Researcher: The target is a YbjN domain-containing protein from Eubacteriales.

Target sequence: MQEDECRRLLEALLRDSGVPWEQSGVWTRFRFREGVMVWELACRCRRGEVLIYSRYPMAAREWAAALEACGEANGALTRGAMFLQGETPVFRIRADLGDPYSARERLAEALEYSAAVMARYWGAFQNACRG

Starting binder: SLYEEPKEKQGPISDGSISVMYMLGLFVVRANKSGNKKLQEKAKKLEEVYKKSGSSKAIIDEYIKLMDE

A model of the two together, with the target as the first chain:
Amino acid sequence: MQEDECRRLLEALLRDSGVPWEQSGVWTRFRFREGVMVWELACRCRRGEVLIYSRYPMAAREWAAALEACGEANGALTRGAMFLQGETPVFRIRADLGDPYSARERLAEALEYSAAVMARYWGAFQNACRG
Amino acid sequence: SLYEEPKEKQGPISDGSISVMYMLGLFVVRANKSGNKKLQEKAKKLEEVYKKSGSSKAIIDEYIKLMDE
């Protein structure tokens, strides 16, 4: 799938789920939540893929503790990567859209997985980011 | 909860976000329609955790475990 086809698929998924988004250059931005926990996603579409970045609304004040939380997630998960971008904890996952017949399913799955991961590790990062 | 609430009647999230539990409900619906026996089994296990616990934490933990298999 070409880049614009990947973007149209993402937009269709967001529209069908009732999620408004904002486009900023190559980035498609929207928000997920679980209870009171709200975070922003930024997705970049490329040929045959969507890169999905989920950002905690937190800043690491204890760098070592935040890195330890990343290591806990990365050691347990089989998909994506948790890391610090500056002081911000970020989860990145790639949706492989190379097969057009499964692309929608792959993209939906990557978004759902990212949402579950962000909700799962929120407490660990709250502790590391309280300062 | 995943299926006991009228999910079809929930409109767009007014604060510009979507809940994780709603997304996992969409996963279960999609898995059951997929014709993929592995996905159907995962959806069944997730629904069983929901029936026993009803806890969002338990459901989220099980979802990640199932998808990491």

All structures and binding effects here are computed, with no binder made or measured.

In the first trial, binder position 23 goes from M to A. Keep or toss?

Modeller: Keep; predicted binding improves, and this becomes the template. M23, in helix 2, packs against target F32, L111, E112 and A115, whereas alanine only grazes F32 and E112. Binder D15 and I18 gain hydrogen bonds to the target's R31 backbone, though S19 eases off target R33. The smaller side chain may let the neighbouring loop settle against that strand.

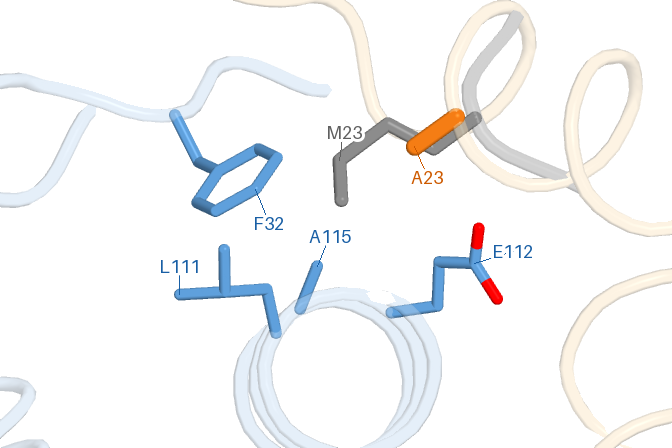
M to A at position 23 beside target F32, L111, E112 and A115, with the old side chain gray, the new orange and target residues blue. Dashes in these pictures mark polar contacts in a single prediction; a bond that most other predictions lack is treated as absent in the text.

Researcher: Would Y to M at position 3, S to A at 17 and F to I at 27 be worth keeping together?

Modeller: No, predicted binding declines sharply, and no reliable pose emerges. Y3 and F27 only brush the target, but loop residue S17 rests against target R31 and F32 and hydrogen-bonds to R33. Alanine lacks that hydroxyl, although any of the replacements could contribute.

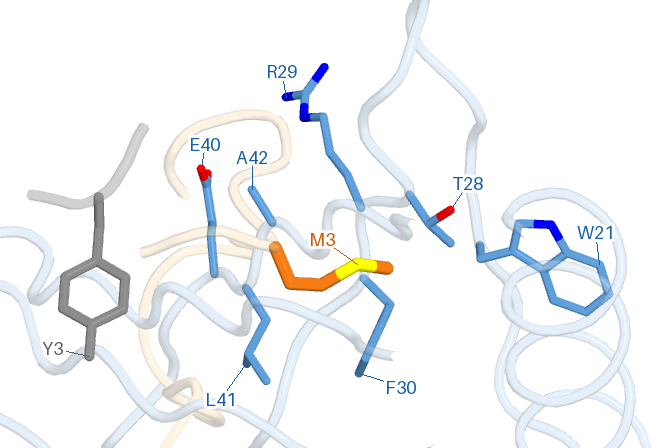
Y to M at position 3, overlaid on the template's pose near target W21, R29 and F30.

Researcher: What would you expect from L to F at position 2?

Modeller: Expect roughly unchanged binding. Neither side chain at this end of the binder makes lasting contact with the target, so leucine stays.

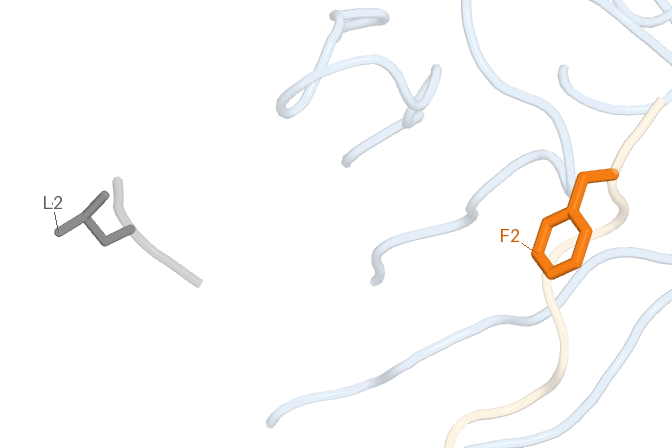
L to F at position 2, with no target residue close enough to show.

Researcher: Should I worry about S to E at position 17?

Modeller: Yes, binding is predicted to worsen greatly. Serine hydrogen-bonds to target R33, while the glutamate variant has no dependable placement. Nearby arginines might seem to invite an acid, but the site may need something small and polar.

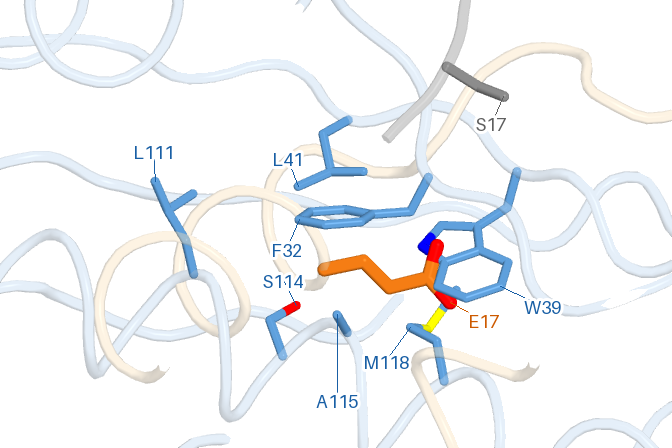
S to E at position 17, overlaid on the template's pose near target F32, W39 and L111.

Researcher: True or false: M to V at position 21 favors binding.

Modeller: False; it strongly disfavors predicted binding. Both residues just graze target E34, and binder Y63 even gains a hydrogen bond to the target's Y113 backbone, so contacts don't explain it. Valine's branching may suit helix 2 poorly.

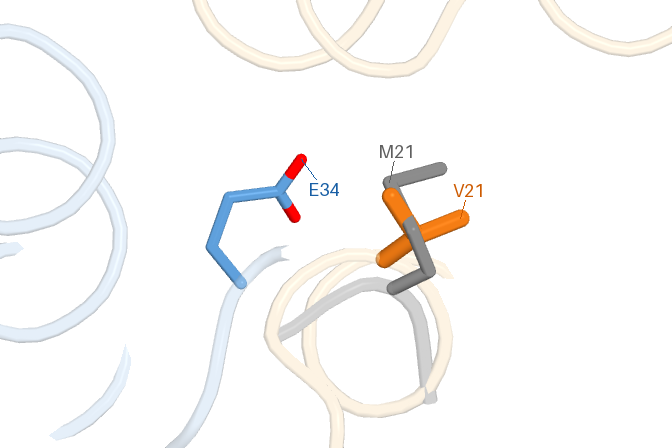
M to V at position 21 beside target E34.

Researcher: Is R to Q at position 30 favorable?

Modeller: No, it is predicted to be very unfavorable. R30, in helix 2, forms a salt bridge with target E112, and with glutamine the binder's placement becomes uncertain. A neutral amide probably cannot substitute for the charge on this acidic face.

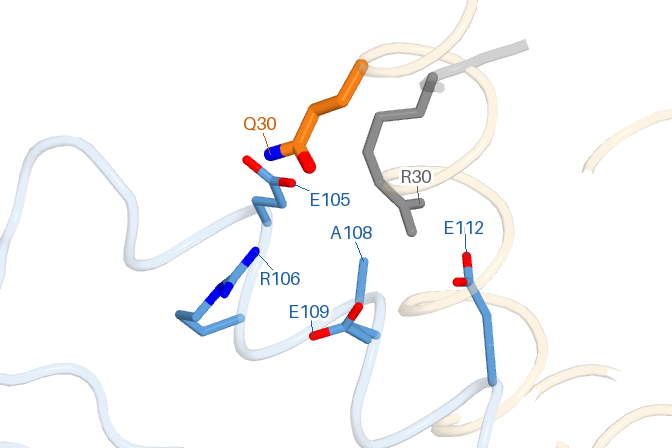
R to Q at position 30, overlaid on the template's pose near target E105, E109 and E112.

Researcher: G to E at position 11, P to E at 12 and L to I at 24: keep or toss?

Modeller: Keep; modelled binding improves, and all three enter the template. In helix 1, position 11 loses a backbone hydrogen bond to target R29, and position 12 shifts its light touch from target E22 to R33. Position 24 stops brushing target E112. Binder V20 trades packing on target E34 for A119, while binder Y22 and Y63 gain hydrogen bonds to the backbones of target S17 and Y113. The gain may reflect better overall seating, and no single replacement can take credit.

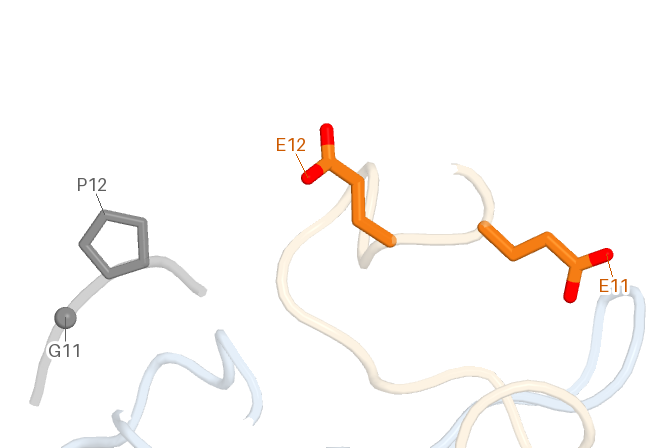
G to E at position 11 and P to E at 12, with no target residue close enough to show.

Researcher: Would L to F at position 2, S to E at 17 and K to E at 51 be worth adopting?

Modeller: No, predicted binding falls steeply and the binder sits differently. Position 17 loses its hold on target R31, F32 and R33, while 2 and 51 stay off the interface. Its earlier showing alone makes glutamate 17 the likeliest cause.

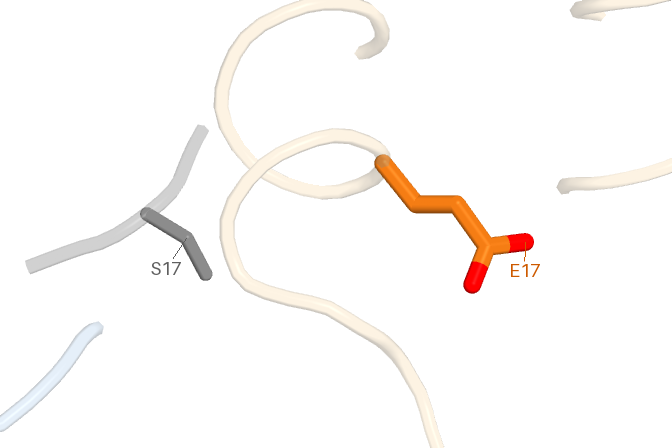
S to E at position 17, with the template overlaid on the new pose and no target residue nearby.

Researcher: What would you expect from S to T at position 53?

Modeller: Expect about the same binding. This helix 3 position has no steady target contact either way. Binder Y63 loses its hydrogen bond to target Y113 at no evident cost, and the template stands.

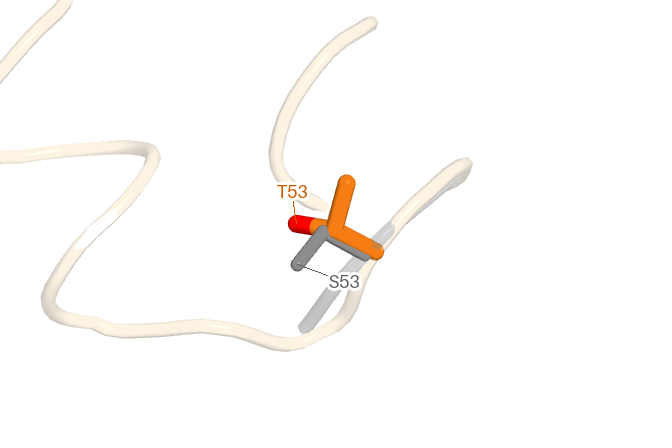
S to T at position 53, with no target residue close enough to show.

Researcher: Might Y to H at position 22 wreck binding?

Modeller: Yes, it is predicted to weaken greatly. From helix 2, tyrosine hydrogen-bonds to the backbone of the target's S17. Histidine makes no lasting contact, probably because it is too short.

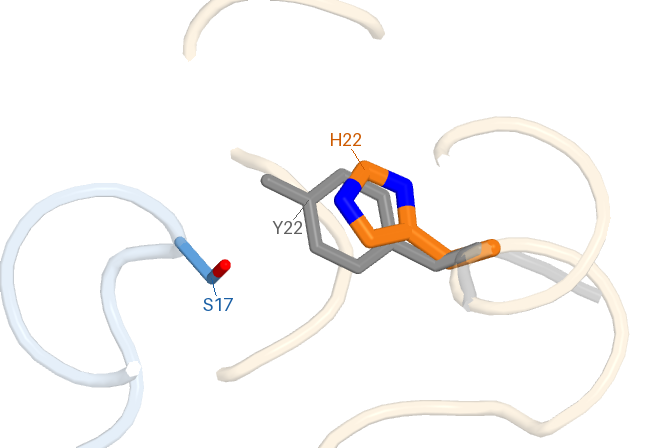
Y to H at position 22 beside target S17.

Researcher: True or false: S to E at position 17, L to A at 26 and S to T at 53 together favor binding.

Modeller: False; predicted binding is much weaker, in a different pose. Position 17 again leaves target R31 to R33, position 26 loses its slight touch on target S17 and E112, and 53 remains out of contact. Glutamate is again suspect, though alanine's share is unknown.

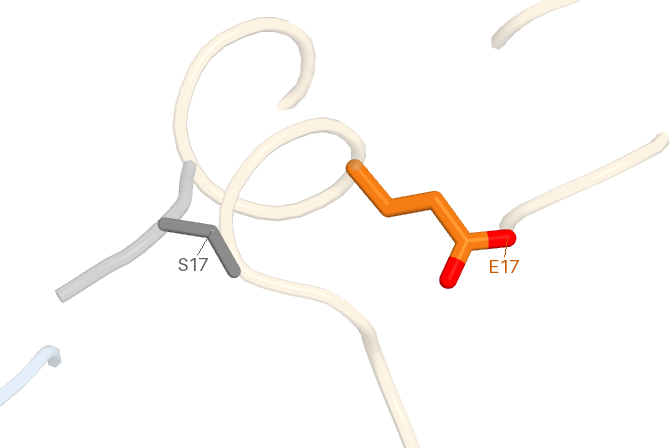
S to E at position 17, with the template overlaid on the new pose and no target residue nearby.

Researcher: Is I to Q at position 18 favorable?

Modeller: No, it is highly unfavorable in the predictions, leaving no trustworthy pose. Loop residue I18 packs against target V19 and F32 while its backbone pairs with R31 and R33. Glutamine likely fits that greasy patch poorly, unsettling the pairing too.

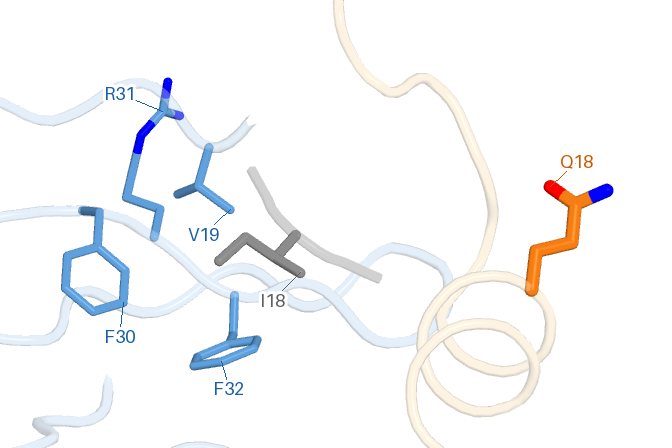
I to Q at position 18, overlaid on the template's pose near target V19, R31 and F32.

Researcher: I to T at position 13, L to I at 39 and Y to R at 63: keep or toss?

Modeller: Toss; predicted binding worsens. Y63, in helix 4, lies against target E112, Y113 and A116. Arginine gains a salt bridge with E112 but abandons the other two, and binder R30 loses its bridge to target E105. Binder Y22 also loses its hydrogen bond, while 13 and 39 change only glancing contacts. Lost aromatic packing may matter, but it isn't isolated.

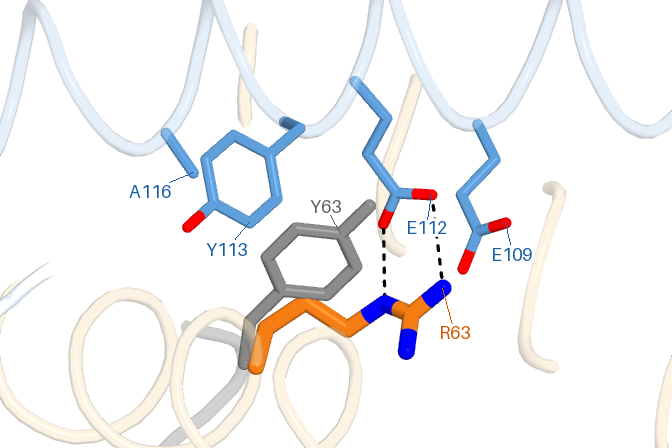
Y to R at position 63 beside target E112, Y113 and A116.

Researcher: Would F to M at position 27 be worth keeping?

Modeller: No, modelled binding declines. Both only skim target E112, but binder Y22 loses its hydrogen bond and R30 its hold on target E105, despite V20 regaining target E34. The rigid ring may help position helix 2.

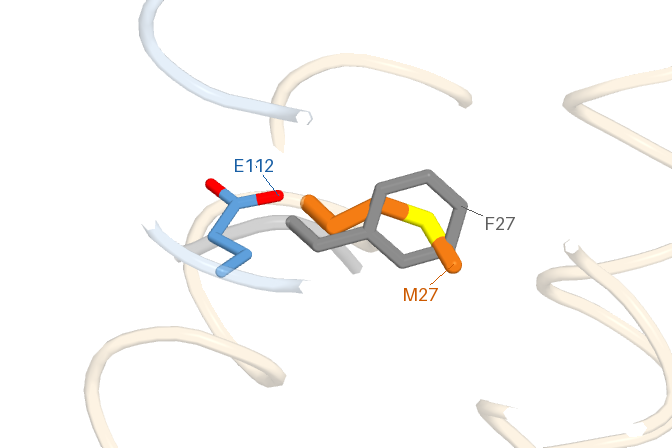
F to M at position 27 beside target E112.

Researcher: What would you expect from S to R at position 19, R to K at 30 and I to Y at 64?

Modeller: Expect far weaker binding, in another pose. Position 19 moves from the edge of target R33 to N74 and the G80 backbone. Lysine 30 keeps neither salt bridge, and tyrosine 64 loses isoleucine's packing on target A116, V117 and R120. With the whole binder displaced, the blame can't be divided.

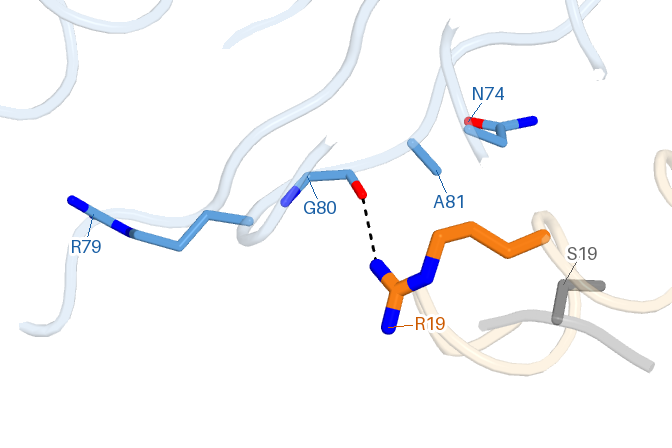
S to R at position 19, with the template overlaid on the new pose near target N74, R79 and G80.

Researcher: Should I worry about E to K at position 8?

Modeller: No, it is predicted to enhance binding, and it joins the template. Neither residue at this helix 1 position steadily touches the target, but binder I13 now packs against target R33. The charge reversal may act indirectly, by repositioning the following loop.

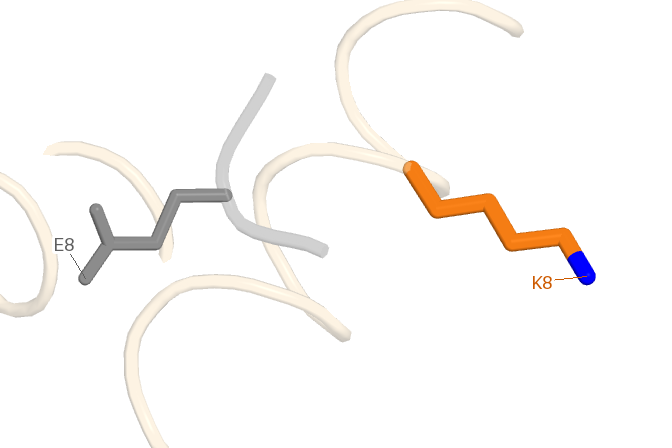
E to K at position 8, with no target residue close enough to show.

Researcher: True or false: S to L at position 19 favors binding.

Modeller: False; predicted binding drops sharply, with no convincing pose. Serine only grazes target R33, but it lies between I18 and V20, whose backbones pair with the target strand. Bulk may disrupt that pairing, which would also fit the arginine variant.

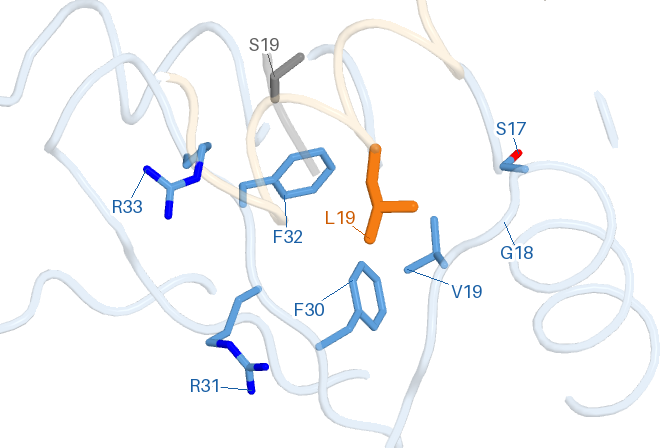
S to L at position 19, overlaid on the template's pose near target R31, F32 and R33.

Researcher: Are D to S at position 15, S to E at 17 and M to V at 21 favorable together?

Modeller: No, they are predicted to be very unfavorable. Glutamate 17 does form salt bridges with target R31 and R33 here, but position 15 loses its own bridge to R33 and backbone bond to R31. Binder Y22's hydrogen bond goes too, while 21 still grazes target E34. The new bridges apparently can't rescue two replacements that each fared badly alone.

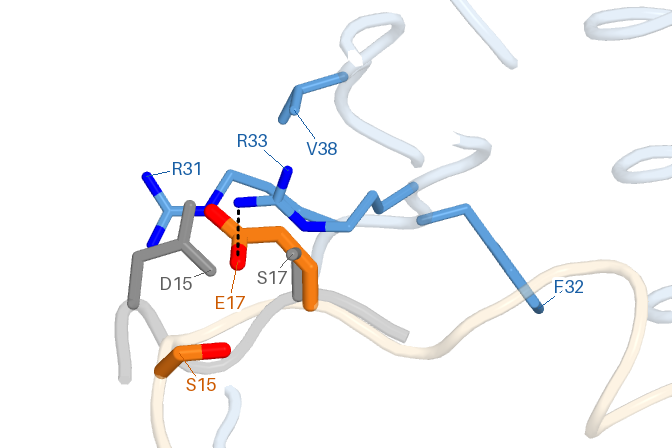
S to E at position 17 and D to S at 15 beside target R31, F32, R33 and V38.

Researcher: Which design is best overall?

Modeller: The one carrying E to K at position 8, G to E at 11, P to E at 12, M to A at 23 and L to I at 24. Its predicted binding is far better than the starting binder's, with a confidently modelled interface.

Final binder: SLYEEPKKKQEEISDGSISVMYAIGLFVVRANKSGNKKLQEKAKKLEEVYKKSGSSKAIIDEYIKLMDE

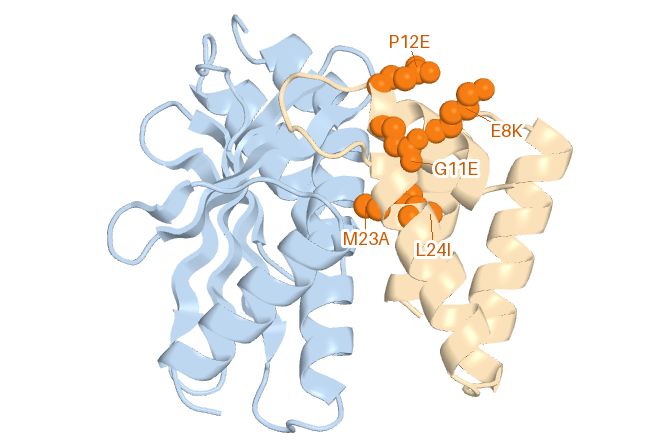
The final complex, with the target pale blue, the binder pale orange and side chains that differ from the start as orange spheres.

Researcher: What does this target want from a binder?

Modeller: The predictions favor backbone pairing with target R31 and R33 through binder I18 and V20, whose nonpolar side chains cover target V19, F32, W39, A115 and A119. Around them, they favor an acid at 15 and serine at 17 for target R33, and a small residue at 19. Helix 2 does best with methionine at 21, tyrosine at 22 reaching the target backbone, alanine at 23, phenylalanine at 27, and arginine at 30 for target E105 and E112.

In helix 4, binder I60, Y63, I64 and M67 pack along the target helix from E109 to R120, while D61 pairs with target R120 and D68 hydrogen-bonds to target T78 and Y113. That face is less explored, since its only replacements came in groups.

The predictions argue against glutamate at 17, a polar side chain at 18, bulk at 19, valine at 21, a shorter ring at 22 and loss of charge at 30, and an added salt bridge is no guarantee of improvement.